User: What chemical problem does this site pose for a binder?

Model: The target, a bacterial lipocalin-like domain-containing protein, presents strands and loops where glutamates lie beside nonpolar side chains and exposed backbone. A nanobody must cover the greasy patches without stranding charges or hydrogen-bonding groups. All structures and outcomes here are computed, not measured.

User: These are the sequences, each numbered sequentially rather than by an antibody scheme.

Target: MIDQLCTAHEADGAPLVPLRLEMAMKRRARHLAALAAVLSAGCSGAPRQELAPDAEALVGVWRVDLRPTPDAEPYYQEFIVEGVEGDTIRGTFYGTPIEHGRINTDWGQVRFAFTTADGSGPYNTSGVLSGTRVQGTTHSLGRRFLAVWSAERTP

Starting nanobody: QVQLQESGGGLVQAGGSLRLSCAASGITSNDYIAAWYRQTPGKQRERIAIILSGGNAFYVDSVKGRFTISRDDAKNTMYLQMNSLIPEDTAVYYCNLQLIRGKTVEEFWGRGTQVTVSS

Predicted starting complex, target first:
């Protein structure tokens, strides 16, 4: 079901995402940092700030299991992160180029989001690097389903 | 139209080296992902090395440390340097290219080149 409709290669001319994509994120990240500082202010041993996790850890080739239900047989596809630069990510997902890829490391993990599209319409994907695995979701806007998936590194 | 042509295969003694080349014609962009696959009779084709457009390379464990994938964007050619060859490396080697064209990826395959490692 999900397998055959997720095949890429045809979505020329898919609509672009509107302007103002990043303004809310930068503003919210700054506000959240301020809130964390306020919560810590009353203690003589203020928590040591950890360095932000390294987004380069996401670069590479990931085997994504897109099985349609938890008890189904595995259905593997690839998520290739070709590079990260600043707060952007590029690569392919399910053989489709990533568009509008963003990364946020301000919350203690490498979190990301991007869009892809095929003949069935656009998809929104988001995920998080948790240890050695990626956990993610892919929301089909054209077919209106939410895929839940995990990924591990491939060779 | 894009075409891939492998060369550099042949017969080599165990412990020896070979360098495979994959020349791409018809390419108008360096925005591609390139890989080497190999296949032995009766088994599925296996990707053994992949190089991303930024130059990062990844390998399966059986070849890591012995094989090196590289690319020369000026010549539209990718390479596989194979060192310390063992008989288990005997296979048909295929180059593969995933060309990123705006919102689509187009995949191309070479015809393959035989590598035979004798003891």
């Amino acid at each position: 079901m999900i397998d055959q409709l997720c095949t890429a290669h045809e979505a020329d001319g898919a609509p672009l995402v509107p302007l103002r994509l990043e303004m809310a994120m930068k503003r919210r990240a700054r506000h959240l940092a301020a809130l964390a500082a306020v919560l810590s202010a009353g203690c003589s041993g203020a928590p040591r700030q950890e360095l932000a996790p390294d987004a380069e850890a996401l670069v590479g080739v990931w085997r994504v299991d897109l099985r349609p239900t938890p008890d189904a047989e595995p259905y593997y596809q690839e998520f290739i992160v070709e590079g990260v630069e600043g707060d952007t990510i590029r690569g392919t997902f399910y053989g489709t180029p990533i568009e509008h890829g963003r990364i946020n490391t301000d919350w203690g993990q490498v979190r990301f989001a991007f869009t892809t599209a095929d003949g069935s319409g656009p998809y929104n994907t988001s995920g998080v690097l948790s240890g050695t695995r990626v956990q993610g979701t892919t929301h089909s806007l054209g077919r209106r389903f939410l895929a839940v998936w995990s990924a591990e590194r491939t060779p | 139209q894009v075409q891939l042509q492998e060369s550099g295969g042949g017969l080599v003694q165990a412990g020896g080296s070979l360098r495979l080349s994959c020349a791409a014609s018809g390419i108008t962009s360096n925005d591609y992902i390139a890989a080497w696959y190999r296949q032995t009779p009766g088994k599925q084709r296996e990707r053994i090395a992949i190089i991303l457009s930024g130059g990062n390379a990844f390998y399966v464990d059986s070849v890591k440390g012995r094989f090196t994938i590289s690319r020369d964007d000026a010549k539209n050619t990718m390479y596989l340097q194979m060192n310390s060859l063992i008989p288990e490396d005997t296979a048909v080697y295929y180059c593969n290219l995933q060309l990123i064209r705006g919102k689509t990826v187009e995949e191309f395959w070479g015809r393959g080149t035989q590598v035979t490692v004798s003891s």

Each trial alters the incumbent, the best nanobody so far. Does p.Ile33Leu with p.Ile100Thr and p.Arg101Leu strengthen or weaken the complex?

Model: It weakens it greatly in the prediction, leaving no reliable pose. In the incumbent, CDR1's Ile33 packs against target Ile80 and Glu82, and CDR3's Ile100 against target Thr92 and Pro97, while Arg101 has no steady contact. Reshaping one isoleucine and making the other smaller and polar may loosen both patches.

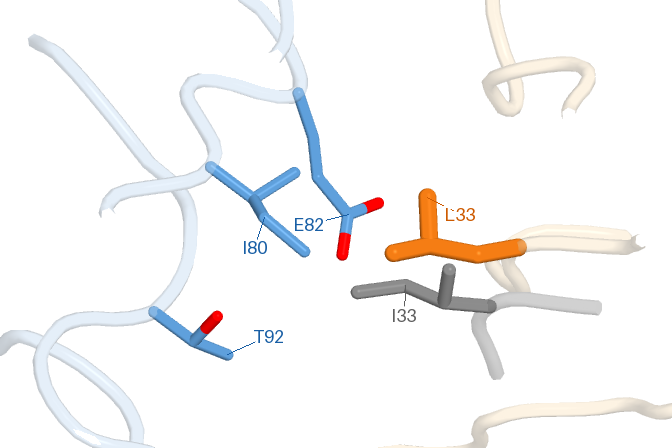
Position 33 with p.Ile33Leu near target Ile80, Glu82 and Thr92, with the old side chain gray, the new orange and the target blue. The close-ups each come from a single predicted structure, whose polar contacts are dashed; the discussion ignores those that don't recur across predictions.

User: How would you describe the impact of p.Ile100Glu and p.Gly102Arg?

Model: Strongly negative, most likely, with no dependable docking. The binder's Gly102 only grazes target Pro97. The likelier problem is replacing Ile100 with a carboxylate, which is costly to bury against a proline ring.

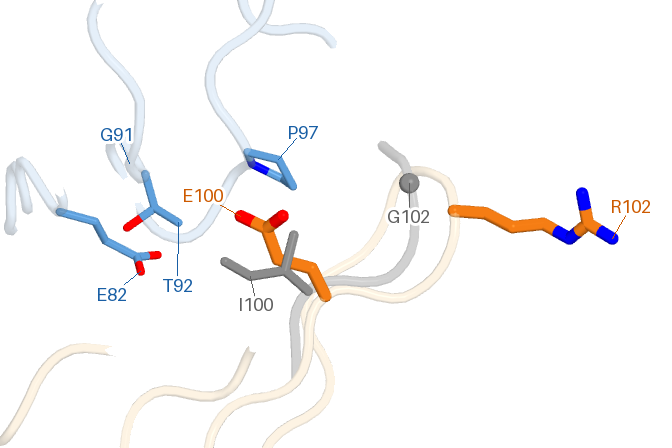
The p.Ile100Glu and p.Gly102Arg substitutions near target Glu82, Thr92 and Pro97.

User: I'm worried p.Ser53Arg, p.Phe58Glu and p.Lys103Arg might wreck binding. Should I be?

Model: Yes, binding is predicted to worsen sharply, with no settled arrangement. In CDR2, Ser53 hydrogen-bonds to target Glu82 and Arg90, and Phe58 rests on target Gly60. CDR3's Lys103 lies against target Glu99. An arginine at 53 may be too long for serine's bonds and could repel target Arg90.

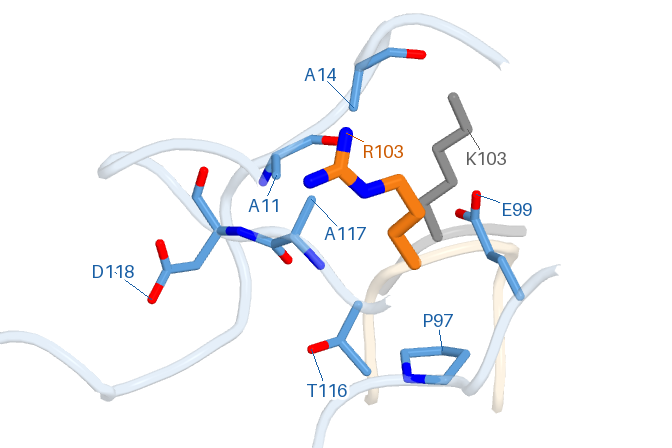
An overlay of p.Lys103Arg on the incumbent's pose, near target Pro97 and Glu99.

User: Do p.Phe58Trp, p.Gly102Ala and p.Lys103Val strengthen or weaken the complex?

Model: They weaken it severely in the model, and its placement becomes uncertain. Tryptophan may crowd target Gly60, while valine lacks Lys103's reach and charge beside target Glu99. Alanine's share is unknown.

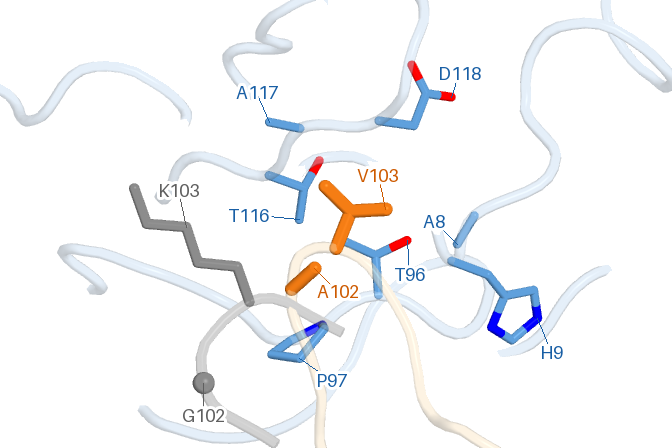
An overlay of p.Lys103Val and p.Gly102Ala on the incumbent's pose, near target Thr96 and Pro97.

User: What impact do p.Asn56Phe, p.Tyr59Phe, p.Gln98Tyr and p.Ile100His have?

Model: A very negative one, most likely, and no trustworthy complex emerges. The binder's Asn56 packs against target Val59, Tyr59 brushes target Pro155, and Gln98 has no stable partner. Histidine's polar ring may fit Ile100's patch poorly, but four substitutions obscure the cause.

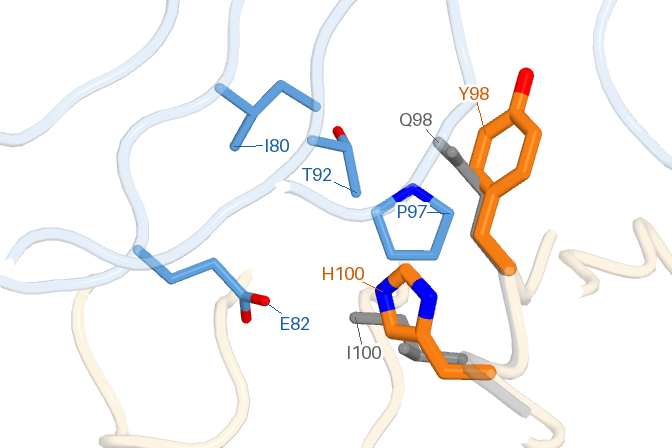
An overlay of p.Ile100His and p.Gln98Tyr on the incumbent's pose, near target Thr92 and Pro97.

User: Should I worry about p.Leu52Val, p.Ser53Ala and p.Tyr59Phe?

Model: Yes, predicted binding falls steeply and the pose is unresolved. Valine may not reach target Ile80 and Glu82 as CDR2's Leu52 does, and alanine removes Ser53's hydrogen-bonding hydroxyl. The binder's Tyr59 has little contact to lose.

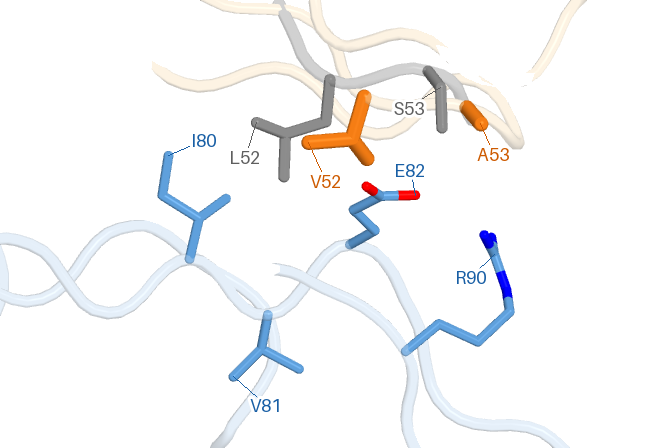
The p.Leu52Val and p.Ser53Ala substitutions beside target Ile80, Glu82 and Arg90.

User: Is the complex stronger or weaker with p.Gly54Tyr and p.Val105Gly?

Model: Much weaker, as modelled, with no clear binding mode. Glycine removes the side chain that CDR3's Val105 lays on target Pro97. Tyrosine may also strain CDR2 where Gly54 skims target Arg90.

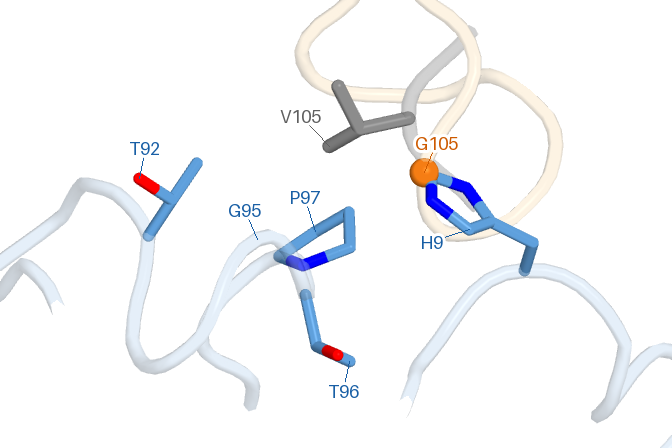
An overlay of p.Val105Gly on the incumbent's pose, near target Thr96 and Pro97.

User: How would you describe the impact of p.Tyr32Val, p.Leu52Phe, p.Phe58Tyr and p.Tyr59Phe?

Model: Heavily negative, most likely, with the orientation left in doubt. The binder's Tyr32 and Tyr59 are marginal contacts. Larger side chains at 52 and 58 might overfill the space over target Ile80 and Gly60.

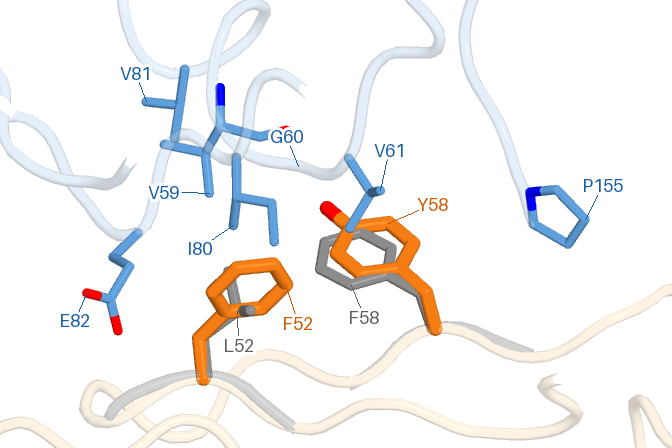
An overlay of p.Phe58Tyr and p.Leu52Phe on the incumbent's pose, near target Gly60, Ile80 and Glu82.

User: Could p.Phe58Ser and p.Leu99Arg wreck binding?

Model: No, they are predicted to enhance it, and this becomes the incumbent. Ser58 packs against target Thr154 instead of Gly60, while binder position 99 has no steady contact before or after. The binder's Leu52 trades target Glu82 for Gly60, and Ile100 adds target Gly91. Its Asp31 no longer sits close to the like-charged target Glu82, although Ser53 loses its backbone bond there. Removing the ring may let CDR2 reseat, but neither substitution is isolated.

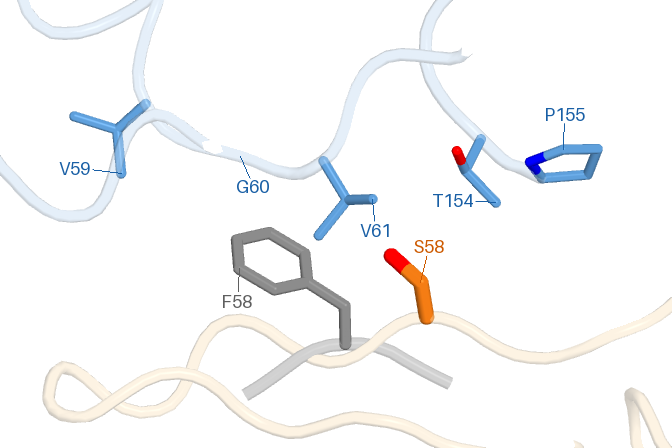
The p.Phe58Ser substitution near target Gly60, Thr154 and Pro155.

User: Do p.Ser58Phe, p.Gln98Tyr and p.Arg99Leu strengthen or weaken the complex?

Model: They weaken it markedly in the prediction, and no firm pose remains. The ring returns where Ser58 meets target Thr154. This is simply the starting nanobody plus Tyr98, so the lost pose also casts suspicion on that tyrosine, which the contacts cannot explain.

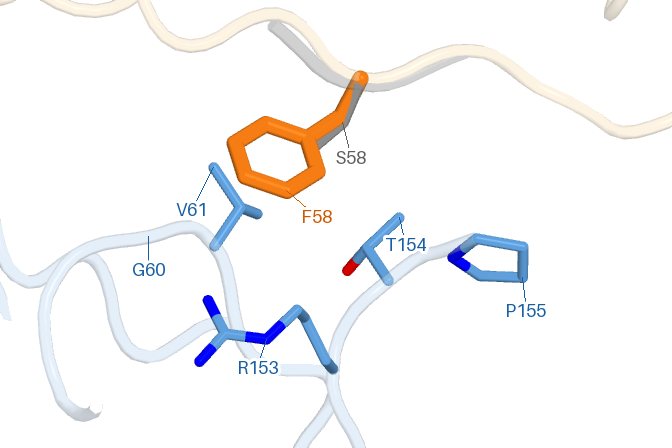
An overlay of p.Ser58Phe on the incumbent's pose, near target Gly60, Thr154 and Pro155.

User: What is the impact of p.Asp31Trp, p.Ser53Arg and p.Ser58Gln?

Model: Very negative, most likely, without a credible docking. The binder's Asp31 and Ser53 now only brush target Glu82, and Ser58 lies against target Thr154. All three replacements are larger, so crowding is plausible.

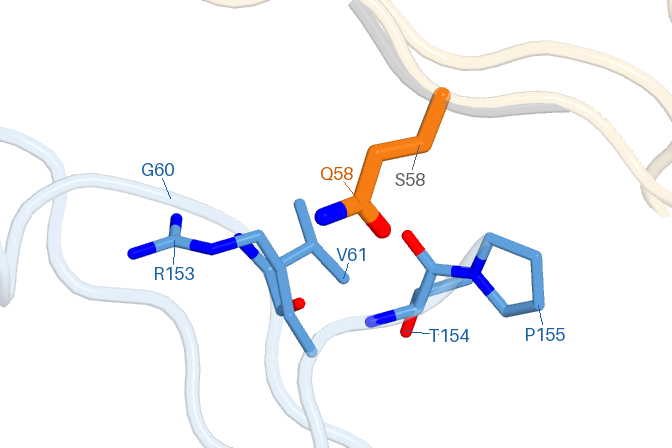
An overlay of p.Ser58Gln on the incumbent's pose, near target Arg153, Thr154 and Pro155.

User: Should p.Leu52Gln, p.Ser58Arg, p.Gly102Ser and p.Thr104Lys concern me?

Model: Yes, computed binding is far worse and the placement unreliable. Glutamine puts a polar amide where Leu52 covers target Gly60, Val61 and Ile80, and arginine may be too bulky beside target Thr154. The binder's Gly102 and Thr104 merely skim target Pro97.

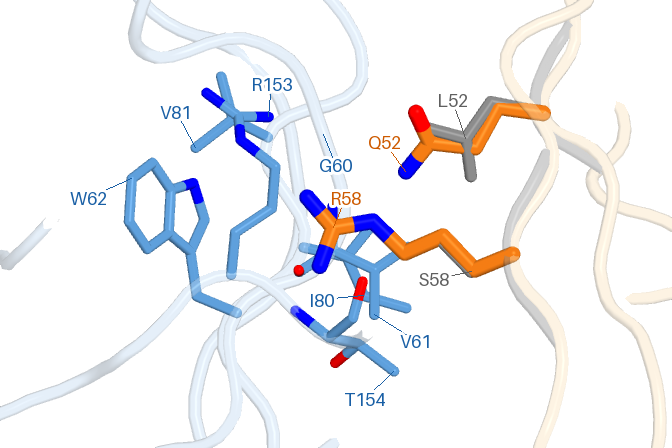
An overlay of p.Leu52Gln and p.Ser58Arg on the incumbent's pose, near target Val61, Ile80 and Thr154.

User: Do p.Asp31Leu and p.Leu52Ile make the complex stronger or weaker?

Model: Far weaker, by prediction, with no definite pose. The binder's Asp31 hardly meets target Glu82. Isoleucine is as greasy as Leu52 but branches nearer the backbone, so shape may matter over target Val61 and Ile80, though Leu31 could also be responsible.

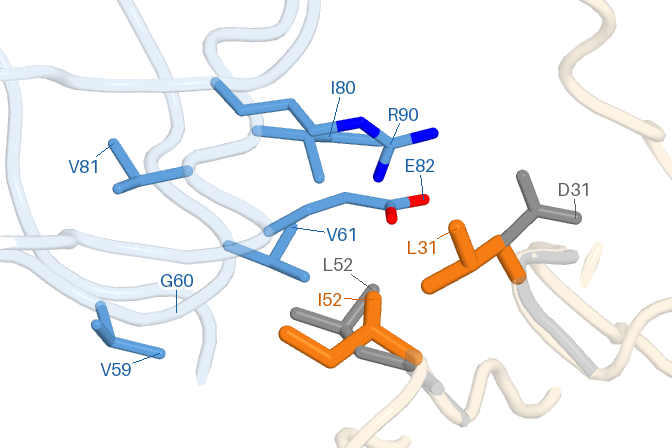
An overlay of p.Leu52Ile and p.Asp31Leu on the incumbent's pose, near target Val61, Ile80 and Glu82.

User: How would you describe p.Asn56Leu, p.Ile100Leu, p.Gly102Val and p.Lys103Glu?

Model: Strongly negative, most likely, and the model cannot place the nanobody securely. Glutamate at 103 would face target Glu99, inviting repulsion, and leucine reshapes Ile100's contact with target Gly91, Thr92 and Pro97. The binder's Asn56 and Gly102 make only faint contacts.

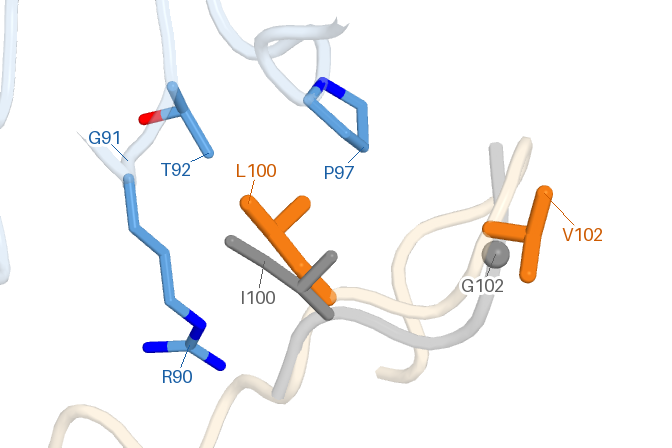
An overlay of p.Ile100Leu and p.Gly102Val on the incumbent's pose, near target Gly91, Thr92 and Pro97.

User: Might p.Asn30Ser, p.Asn56Tyr, p.Ala57Thr and p.Gly102Asp ruin binding?

Model: No, the model expects better binding, making this the incumbent. Where Asn56 grazed the target, Tyr56 packs against target Gly60 and Val61, plausibly because a flat ring suits exposed backbone. Phenylalanine there fared poorly, but with different accompanying substitutions. The binder's Ser53 regains its hydrogen bonds to target Glu82, and Leu52 packs there again. Binder positions 30 and 57 still lack steady contacts, and Asp102 only brushes target Pro97 and Glu99. No single substitution can be credited.

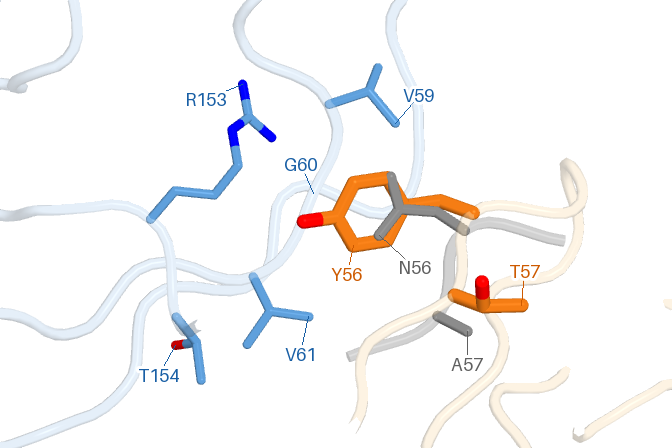
The p.Asn56Tyr and p.Ala57Thr substitutions near target Val59, Gly60 and Val61.

User: Do p.Asp31Tyr, p.Gln98Lys and p.Arg99Met strengthen or weaken the complex?

Model: They strengthen it in the prediction and are carried forward. CDR1's Asp31 had no steady contact, whereas Tyr31 packs against target Glu82 and hydrogen-bonds to the backbone of target Gly91. A ring tipped with a hydroxyl may offer what tryptophan and leucine could not. The binder's Leu52 gains target Val61 as Tyr56 loses it, and Ile100 trades target Gly91 for Glu82. Binder positions 98 and 99 have no stable partners either way, but could contribute indirectly.

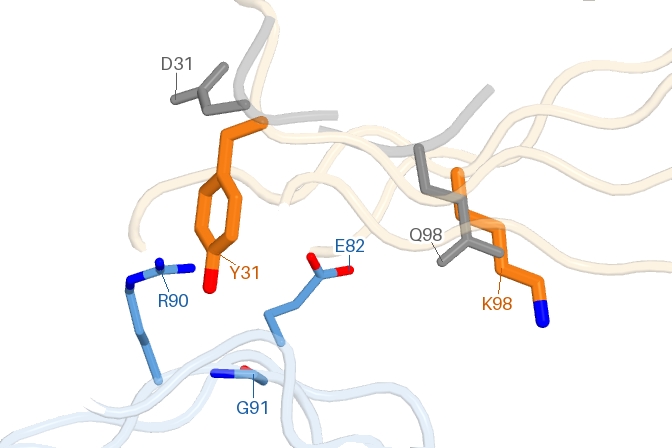
The p.Asp31Tyr and p.Gln98Lys substitutions, with target Glu82, Arg90 and Gly91.

User: What impact do p.Leu52Trp, p.Ser53Arg, p.Tyr56Glu and p.Val105Ile have?

Model: A sharply negative one, most likely, with no convincing pose. Tryptophan may overfill Leu52's niche, arginine disturbs Ser53's bonding to target Glu82, and glutamate removes Tyr56's ring from target Val59 and Gly60. Isoleucine also enlarges Val105 against target Thr96 and Pro97.

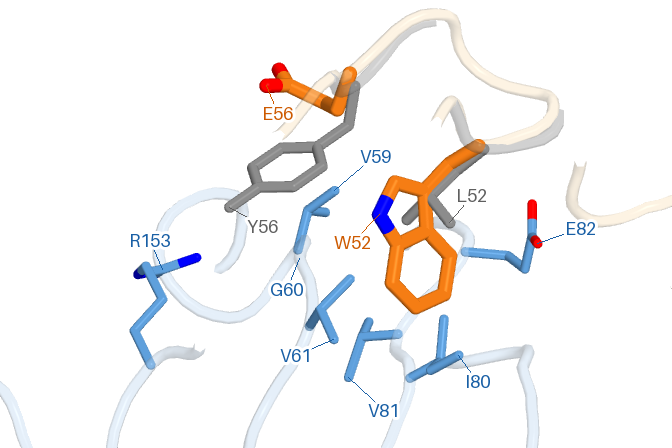
An overlay of p.Leu52Trp and p.Tyr56Glu on the incumbent's pose, near target Val59, Gly60, Ile80 and Glu82.

User: Which design comes out best?

Model: The incumbent carrying p.Asn30Ser, p.Asp31Tyr, p.Asn56Tyr, p.Ala57Thr, p.Phe58Ser, p.Gln98Lys, p.Leu99Met and p.Gly102Asp. It is predicted to be far better than the start, with a confidently modelled interface.

Final nanobody: QVQLQESGGGLVQAGGSLRLSCAASGITSSYYIAAWYRQTPGKQRERIAIILSGGYTSYVDSVKGRFTISRDDAKNTMYLQMNSLIPEDTAVYYCNLKMIRDKTVEEFWGRGTQVTVSS

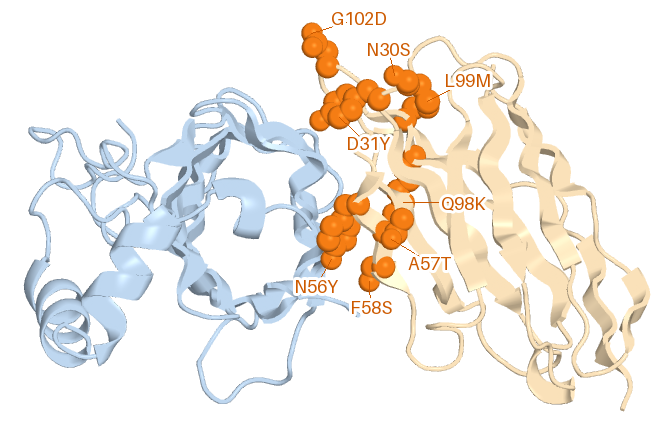
The whole final complex, with the target pale blue, the binder pale orange and side chains differing from the start as orange spheres.

User: What does this target want from a binder?

Model: The predictions favor closely fitting aliphatic side chains: Leu52 over target Gly60, Val61, Ile80 and Glu82, Ile100 over target Glu82, Thr92 and Pro97, and Val105 over target Thr96 and Pro97. The binder's Ile33 and Ile50 cover target Ile80 and Val61, respectively.

Around these, they favor tyrosines at binder positions 31 and 56 and small hydrogen-bonding residues at 53 and 58. In the final model, Ser53 bonds to target Glu82 and Ser58 to the backbone of target Thr154 and Pro155. Positive charges suit two acids, with framework Arg47 forming a salt bridge to target Glu78 and Lys103 to target Glu99.

They disfavor replacing the binder's Leu52 or Ile100, even conservatively, adding bulk at 53 or 58, and putting acids against target glutamates. Because the substitutions come in groups, these preferences remain inferences.